# Side-chain swaps in a minibinder for bacteriohemerythrin

The target was bacteriohemerythrin: MIKWKEEYKIGVEQIDKQHQKLFEIANEAYELLKNDFCYDKFDRIIEILTQLRDYAIYHFKSEEEYMLSINYKGYPAQKEAHDSFVDKLNAVKLDTIDENQNQYILELLDFIINWISNHILGSDKLIVSQK

The starting binder was: SLGLREQIPRYLAIRAAVLGSPEKRRRLSRDPSPGAVEVAVREAPSEAGMRFSDEEIRTIARLLSRRLERRKRAQQ

Folding the sequences together gives this model.
Amino acid sequence: MIKWKEEYKIGVEQIDKQHQKLFEIANEAYELLKNDFCYDKFDRIIEILTQLRDYAIYHFKSEEEYMLSINYKGYPAQKEAHDSFVDKLNAVKLDTIDENQNQYILELLDFIINWISNHILGSDKLIVSQK
Amino acid sequence: SLGLREQIPRYLAIRAAVLGSPEKRRRLSRDPSPGAVEVAVREAPSEAGMRFSDEEIRTIARLLSRRLERRKRAQQ
């Protein structure tokens, strides 16, 4: 289970709430992986991918607007990281999911967890340090 | 090929058109093979106004067939 902690907050209420939602989406993938009674996880996996893609795009827009509002010098690097995340999601082919659904969920979790660690616990804390 | 942003809505649109038809549901309950699903996909109207290539239709038909086959197997 992937748990949100108060220490993960960067101090911008809107962004902190959005980060919590991203943790919730990651936990949906974790719970799906652990569900041994689901005979076909495909539709739930694409639902989670849809939530992740749509919410990440919304979140990145919010974060980019905030960064621009404070003239954050790190904006170009953050924008590139955001675009790279979306590009990686867009490279997913639906055909590959059915080869091994549980292995796909594991790889998706690893992708989300690594992104959370680098983005939320690392890069986003620098935004408020510049101010 | 199309990225995930376009793949999922296109898959869901075809899935809704095919599985929203009682006649197609009955036909595919008897024969969920990829070929039978492809016929049903090609017969379904494009409710989203989307155009689909032959390769895309075959891919979506294969995906739908897998869903139907897994459901049928789980009910046995």
């Amino acid at each position: 289970m992937i748990k949100w902690k108060e220490e993960y907050k960067i101090g911008v209420e809107q962004i902190d709430k959005q980060h919590q939602k991203l943790f919730e989406i990651a936990n949906e993938a974790y719970e799906l992986l652990k569900n041994d009674f689901c005979y076909d996880k495909f539709d739930r996996i694409i639902e989670i991918l849809t939530q992740l893609r749509d919410y990440a795009i919304y979140h990145f827009k919010s974060e980019e607007e905030y960064m621009l509002s404070i003239n954050y010098k790190g904006y170009p690097a953050q924008k590139e990281a955001h675009d790279s995340f979306v590009d990686k999601l867009n490279a997913v082919k639906l055909d590959t999911i059915d080869e091994n659904q549980n292995q796909y969920i594991l790889e998706l979790l690893d992708f989300i967890i690594n992104w959370i660690s680098n983005h939320i616990l690392g890069s986003d804390k620098l935004i408020v340090s510049q101010k | 090929s199309l990225g995930l942003r376009e793949q999922i809505p296109r898959y869901l649109a075809i899935r809704a058109a095919v599985l929203g038809s009682p006649e197609k549901r009955r036909r595919l309950s008897r024969d969920p093979s990829p070929g039978a699903v492809e016929v049903a996909v090609r017969e379904a109207p494009s409710e989203a106004g989307m155009r689909f290539s032959d390769e895309e239709i075959r891919t979506i038909a294969r995906l739908l067939s897998r869903r139907l086959e897994r459901r049928k197997r789980a009910q046995q």

All structures and binding outcomes described here were computed, and none was measured.

1. Swapping Y11W and R67E into the binder was predicted to be severely damaging. Y11, in the binder's first helix, had rested against target F42 and I46 and hydrogen-bonded to D43. R67, in its fourth helix, had touched target F42 and formed salt bridges with D40 and D98. The candidate had no reliable bound structure. A glutamate would probably repel those aspartates, though the bulkier tryptophan may also have contributed.

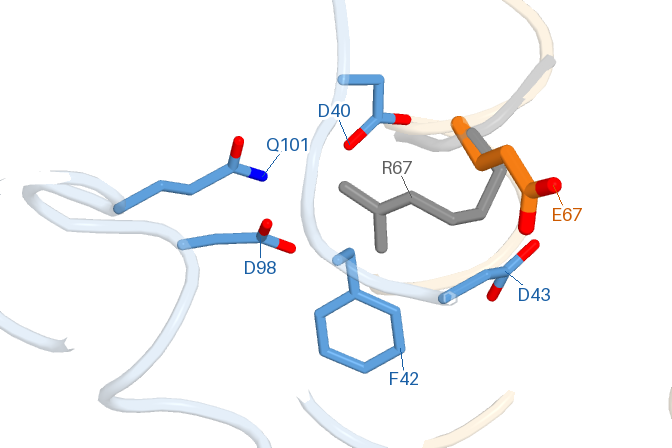
R67E overlaid on the earlier design's pose near target D40, F42 and D98, with the old side chain gray, the new one orange and target residues blue. These views use one predicted model apiece and draw its polar contacts as dashes; the text follows the consensus of the predictions, so the two can differ.

2. With Q7F and A74R, predicted binding was weaker than for the start, which remained the working design. Binder Q7 had hydrogen-bonded to the backbone of target V92 and L94, whereas phenylalanine, lacking a polar group, kept only the packing against L94. R74 touched target Y39 as alanine had. Nearby, binder L4 lost contact with target L89 and N90, and binder L63 with target L94. Either swap could have been responsible.

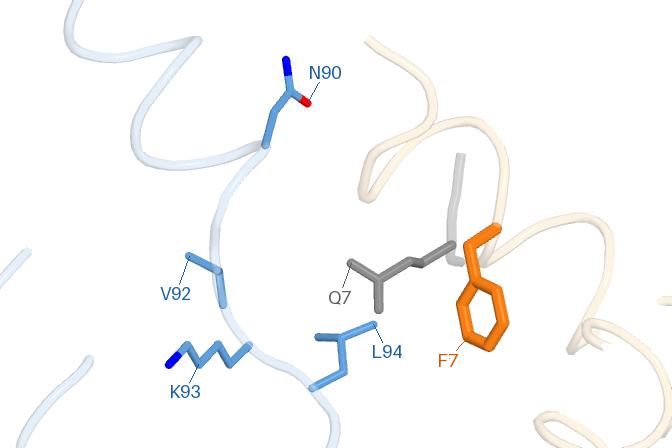
Q7F beside target V92, K93 and L94.

3. The pair R67N and R71K made predicted binding much weaker, and the candidate could not be placed with confidence. Asparagine is short and neutral, so it was unlikely to replace the salt bridges from R67 to target D40 and D98. Lysine preserved the charge at position 71, but lacked the flat tip of the arginine that had lain against target Y39.

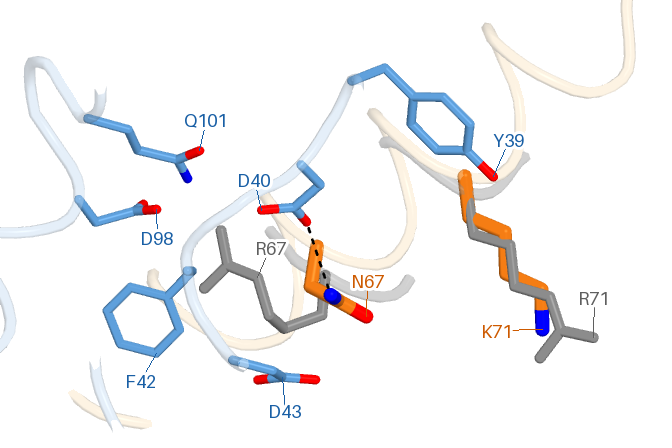
R67N and R71K near target Y39, D40, F42 and D98.

4. Combining R15A with A74I was predicted to be highly damaging. Alanine could not maintain the salt bridge from binder R15 to target D43, while isoleucine added branched bulk where A74 had met target Y39. Lost attraction and crowding were both plausible, but there was no trustworthy pose to distinguish them.

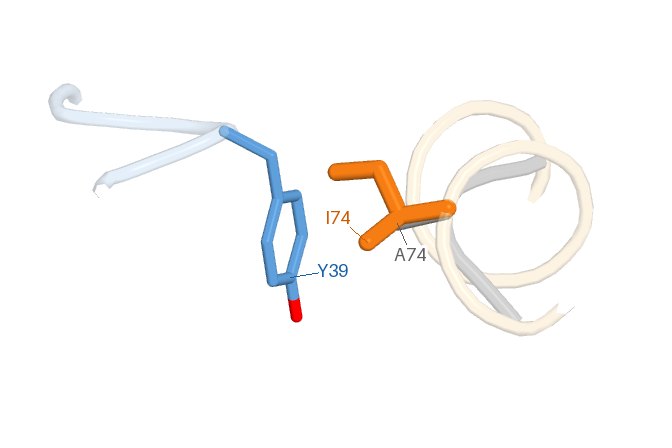
A74I beside target Y39, overlaid on the earlier design's pose.

5. The candidate carrying Q7W and R67L had far weaker predicted binding. Its position on the target was uncertain. Tryptophan replaced the amide that had bonded to the backbone of target V92 and L94. Leucine might have suited target F42, but it offered no charge to D40 and D98, a possible cause shared with the earlier R67 swaps.

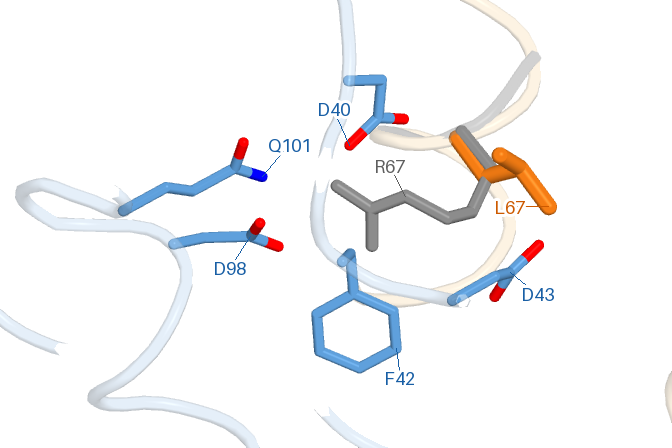
R67L overlaid on the earlier design's pose, near target D40, F42 and D98.

6. The single swap R5K was predicted to be advantageous, and this candidate became the working design. In the binder's first helix, R5 had lain against target R53, putting one positive side chain beside another. Lysine kept that contact, with its own charge close to R53. The contacts therefore offered no clear explanation for the gain.

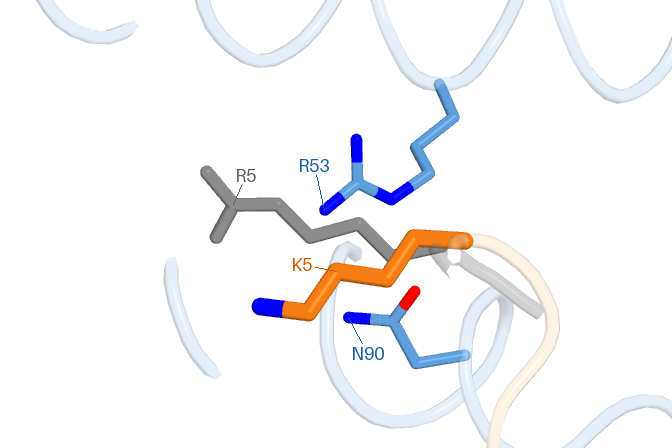
R5K beside target R53 and N90.

7. On its own, R67Y weakened predicted binding. Tyrosine only grazed target D40, giving up the arginine's salt bridges to D40 and D98 and its packing against F42. Elsewhere, binder R66 gained a salt bridge to target D95, while binder R70 lost its hydrogen bond to target Q101. This isolated swap suggested that the acidic patch favored a long, positive side chain over an aromatic ring.

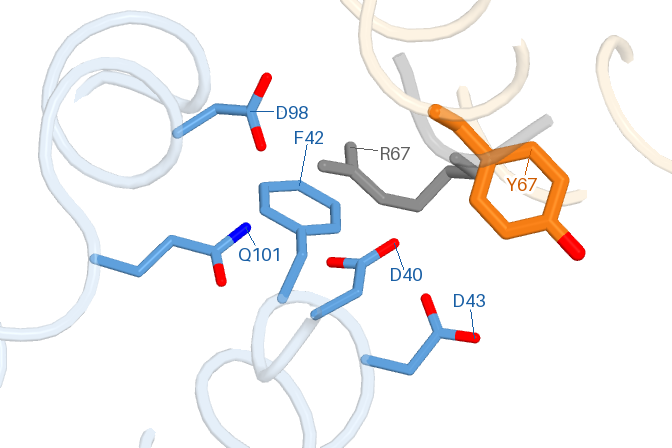
R67Y among target D40, F42, D98 and Q101.

8. Together, R67N and R71V were predicted to be very damaging, and no dependable complex emerged. Both swaps shortened a side chain and removed a positive charge from the fourth helix, one facing target D40 and D98 and the other beside Y39. R67N had now fared badly with either lysine or valine at position 71, making it the likelier culprit, though it was not tested alone.

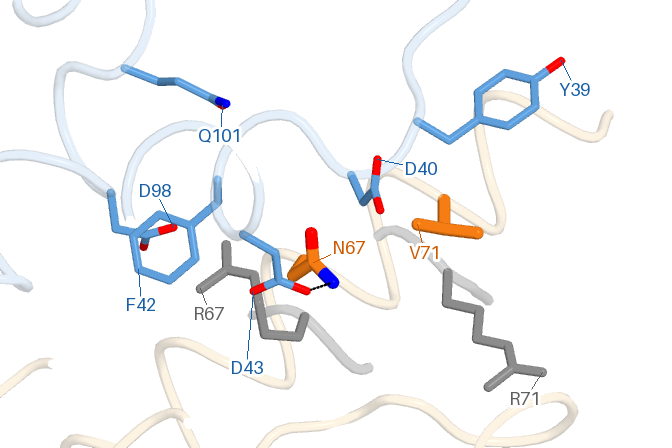
R67N and R71V near target Y39, D40, F42 and D98.

9. Introducing I8T and R70P left predicted binding much weaker. Binder I8 had spanned the hydrophobic target residues I46 and L94, but the smaller, more polar threonine reached only I46. Proline lost the contact R70 had made with target D40 and its hydrogen bond to Q101. Proline also tends to disrupt helices, which might explain why binder A74, a turn further along, left target Y39. The costs of the two swaps could not be separated.

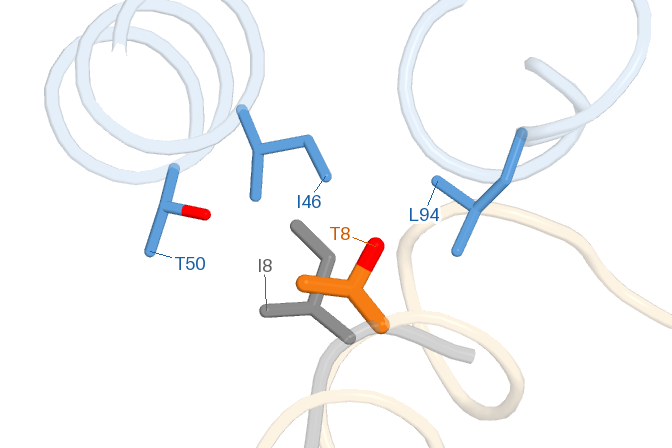
I8T near target I46, T50 and L94.

10. For I8M with R66Y, the prediction was far weaker binding, without a credible bound arrangement. Methionine kept position 8 hydrophobic but was more flexible than the isoleucine seated against target I46 and L94. Tyrosine removed the charge behind the salt bridge from binder R66 to target D98. Poorer fit, lost attraction or both could have mattered.

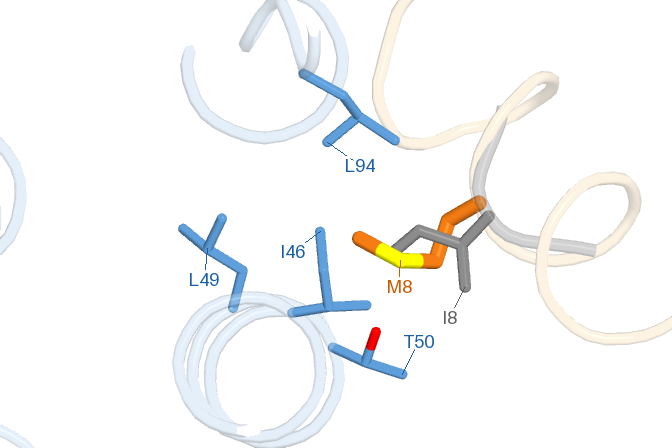
I8M near target I46, L49, T50 and L94.

11. Q7F alone was predicted to be tolerated, with binding about unchanged, and the working design kept Q7. The ring stayed against target L94 but gave up contact with K93 and the hydrogen bonds to the V92 and L94 backbone. Those bonds thus appeared dispensable. This cast suspicion on A74R in candidate 2, although that candidate also differed at position 5.

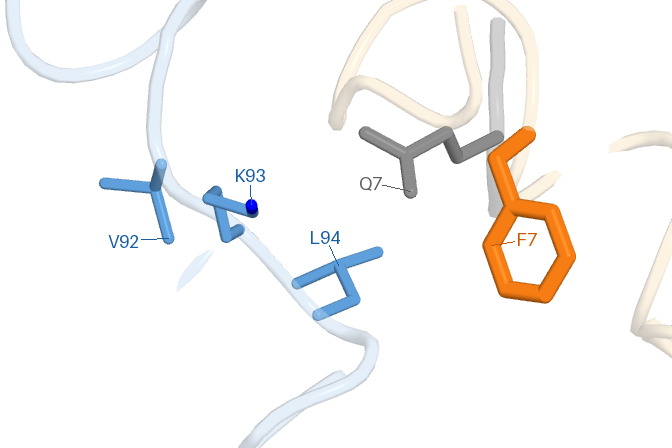
Q7F next to target V92, K93 and L94.

12. Pairing K5A with S46R strengthened predicted binding, and both swaps entered the working design. Alanine still touched target R53 but no longer held a positive charge beside it, which plausibly relieved repulsion. Binder position 46, in the third helix, made no lasting target contact as either serine or arginine. An indirect contribution from S46R nevertheless remained possible.

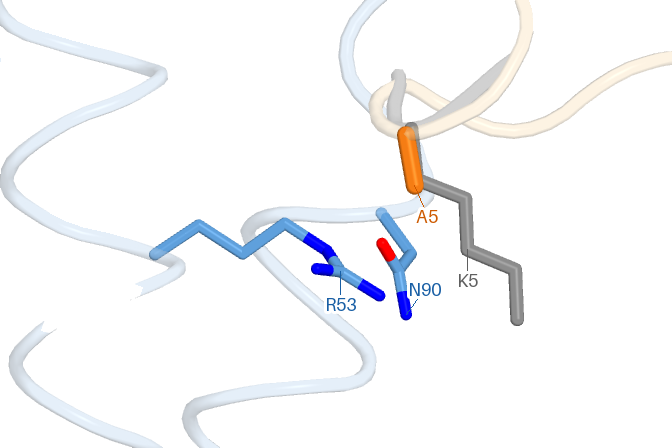
K5A beside target R53 and N90.

13. R67Y, applied to this new working design, was predicted to be strongly damaging. Tyrosine merely brushed target Y39 and D40, and the salt bridges from position 67 and its packing against target F42 were again lost. Binder I8 also slipped away from target L94. A new salt bridge from binder R70 to target D40 apparently could not compensate.

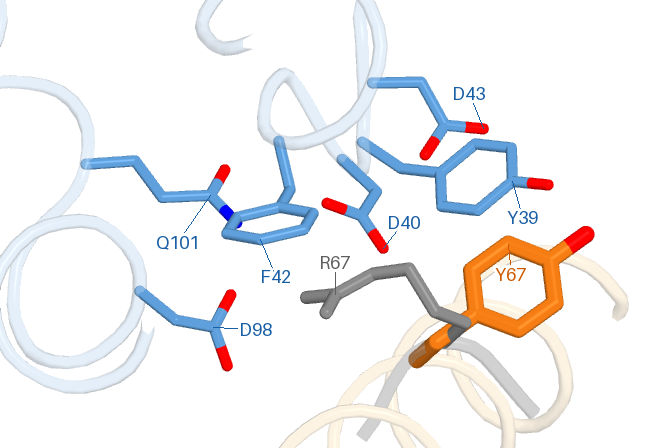
R67Y among target Y39, D40, F42 and D98.

14. With A5Y and I8Y, predicted binding stayed about the same, and neither swap was carried forward. Y5 lay against target L49, T50 and R53 and hydrogen-bonded to the L49 backbone. Y8 retained the contacts with target I46 and L94 and added a hydrogen bond to D43. However, binder L4 traded target L89 and N90, including a backbone hydrogen bond, for I46 and L94. The gains and losses may have cancelled out.

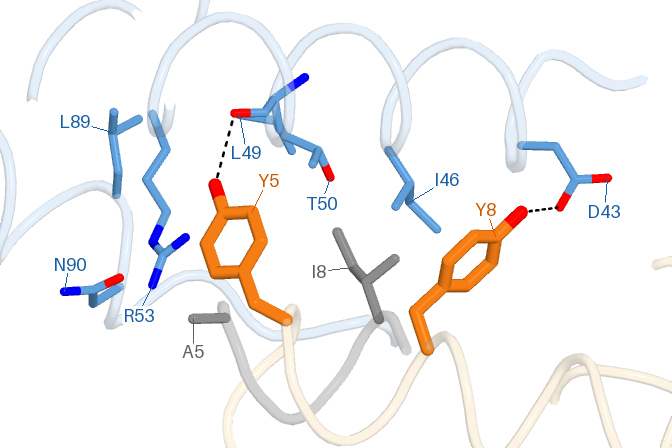
A5Y and I8Y near target D43, I46, L49, T50 and R53.

15. The swaps A5I and I8E sharply weakened predicted binding, leaving the binder's placement unresolved. Glutamate put a charge where I8 had met target I46 and L94, and burying a charge against hydrophobic groups is usually costly. That seemed the likelier cause, though a branched isoleucine beside target R53 could also have fitted poorly.

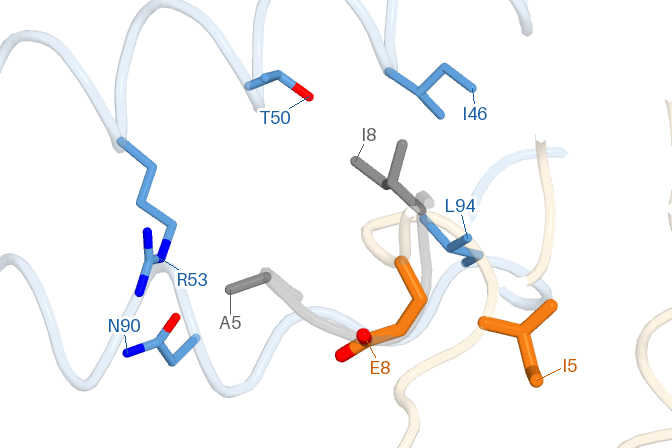
I8E and A5I overlaid on the earlier design's pose, near target I46, R53 and L94.

16. A5F together with P45A was predicted to be advantageous, and both joined the working design. Where alanine had touched only target R53, F5 also reached L49, L89 and N90 and made a backbone hydrogen bond to N90. Binder L4 shifted from target L49 and L89 to L94 and I97 while keeping its backbone bond to N90. The ring probably covered this largely hydrophobic patch more fully. Binder position 45 had no stable target contact before or after, but replacing a proline in the third helix may also have helped.

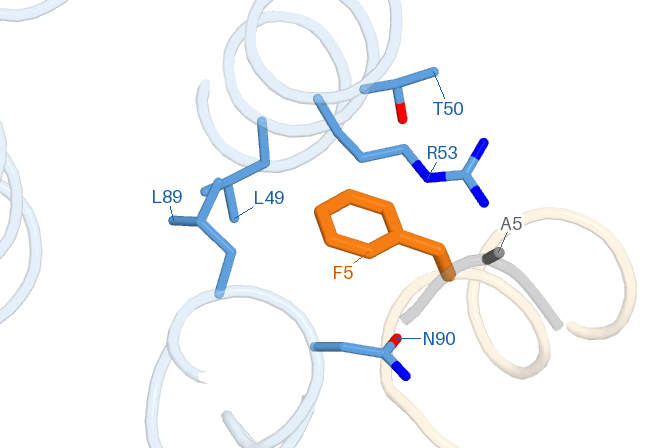
A5F among target L49, R53, L89 and N90.

Candidate 16 was the best design overall. It differed from the start by R5F, P45A and S46R, and it had far stronger predicted binding and a confidently modelled interface.

Its sequence was: SLGLFEQIPRYLAIRAAVLGSPEKRRRLSRDPSPGAVEVAVREAAREAGMRFSDEEIRTIARLLSRRLERRKRAQQ

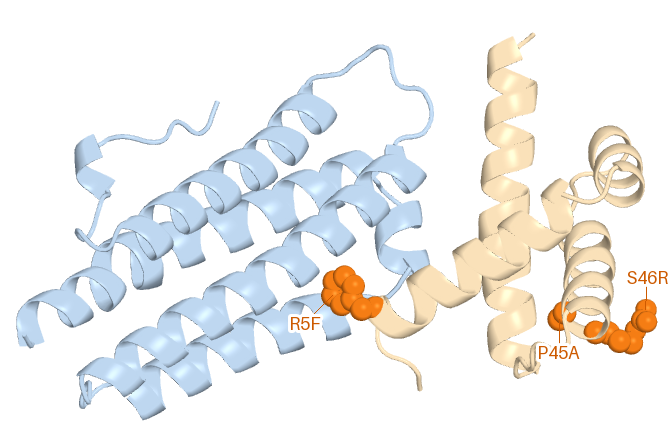
The final complex, with the target pale blue, the binder pale orange and the side chains that differ from the start shown as orange spheres.

For this target, the predictions favored a mostly hydrophobic face on the binder's first helix. In the final design, binder L4 and F5 covered target L49, L89, V92, L94 and I97 and hydrogen-bonded to N90. Binder I8 and L12 met target I46, binder Y11 met target F42, and binder R15 paired with target D43. The best designs had an uncharged residue at position 5, beside target R53, with phenylalanine in the leading one. Position 7 accepted glutamine or phenylalanine, while position 8 appeared to suit isoleucine or, alongside Y5, tyrosine, both of which reached target I46 and L94.

On the fourth helix, the predictions favored long, positive side chains. Binder R62, R66, R67 and R70 engaged the acidic patch of target D40, D95 and D98, with binder L63 against target F42 and L94 and the small A74 against target Y39. The clearest thing to avoid was replacing R67, since every candidate that did so had weaker predicted binding. Paired swaps gave less certain warnings against removing R15 or R66, enlarging A74, putting a small polar or acidic residue at position 8, and introducing proline into the fourth helix.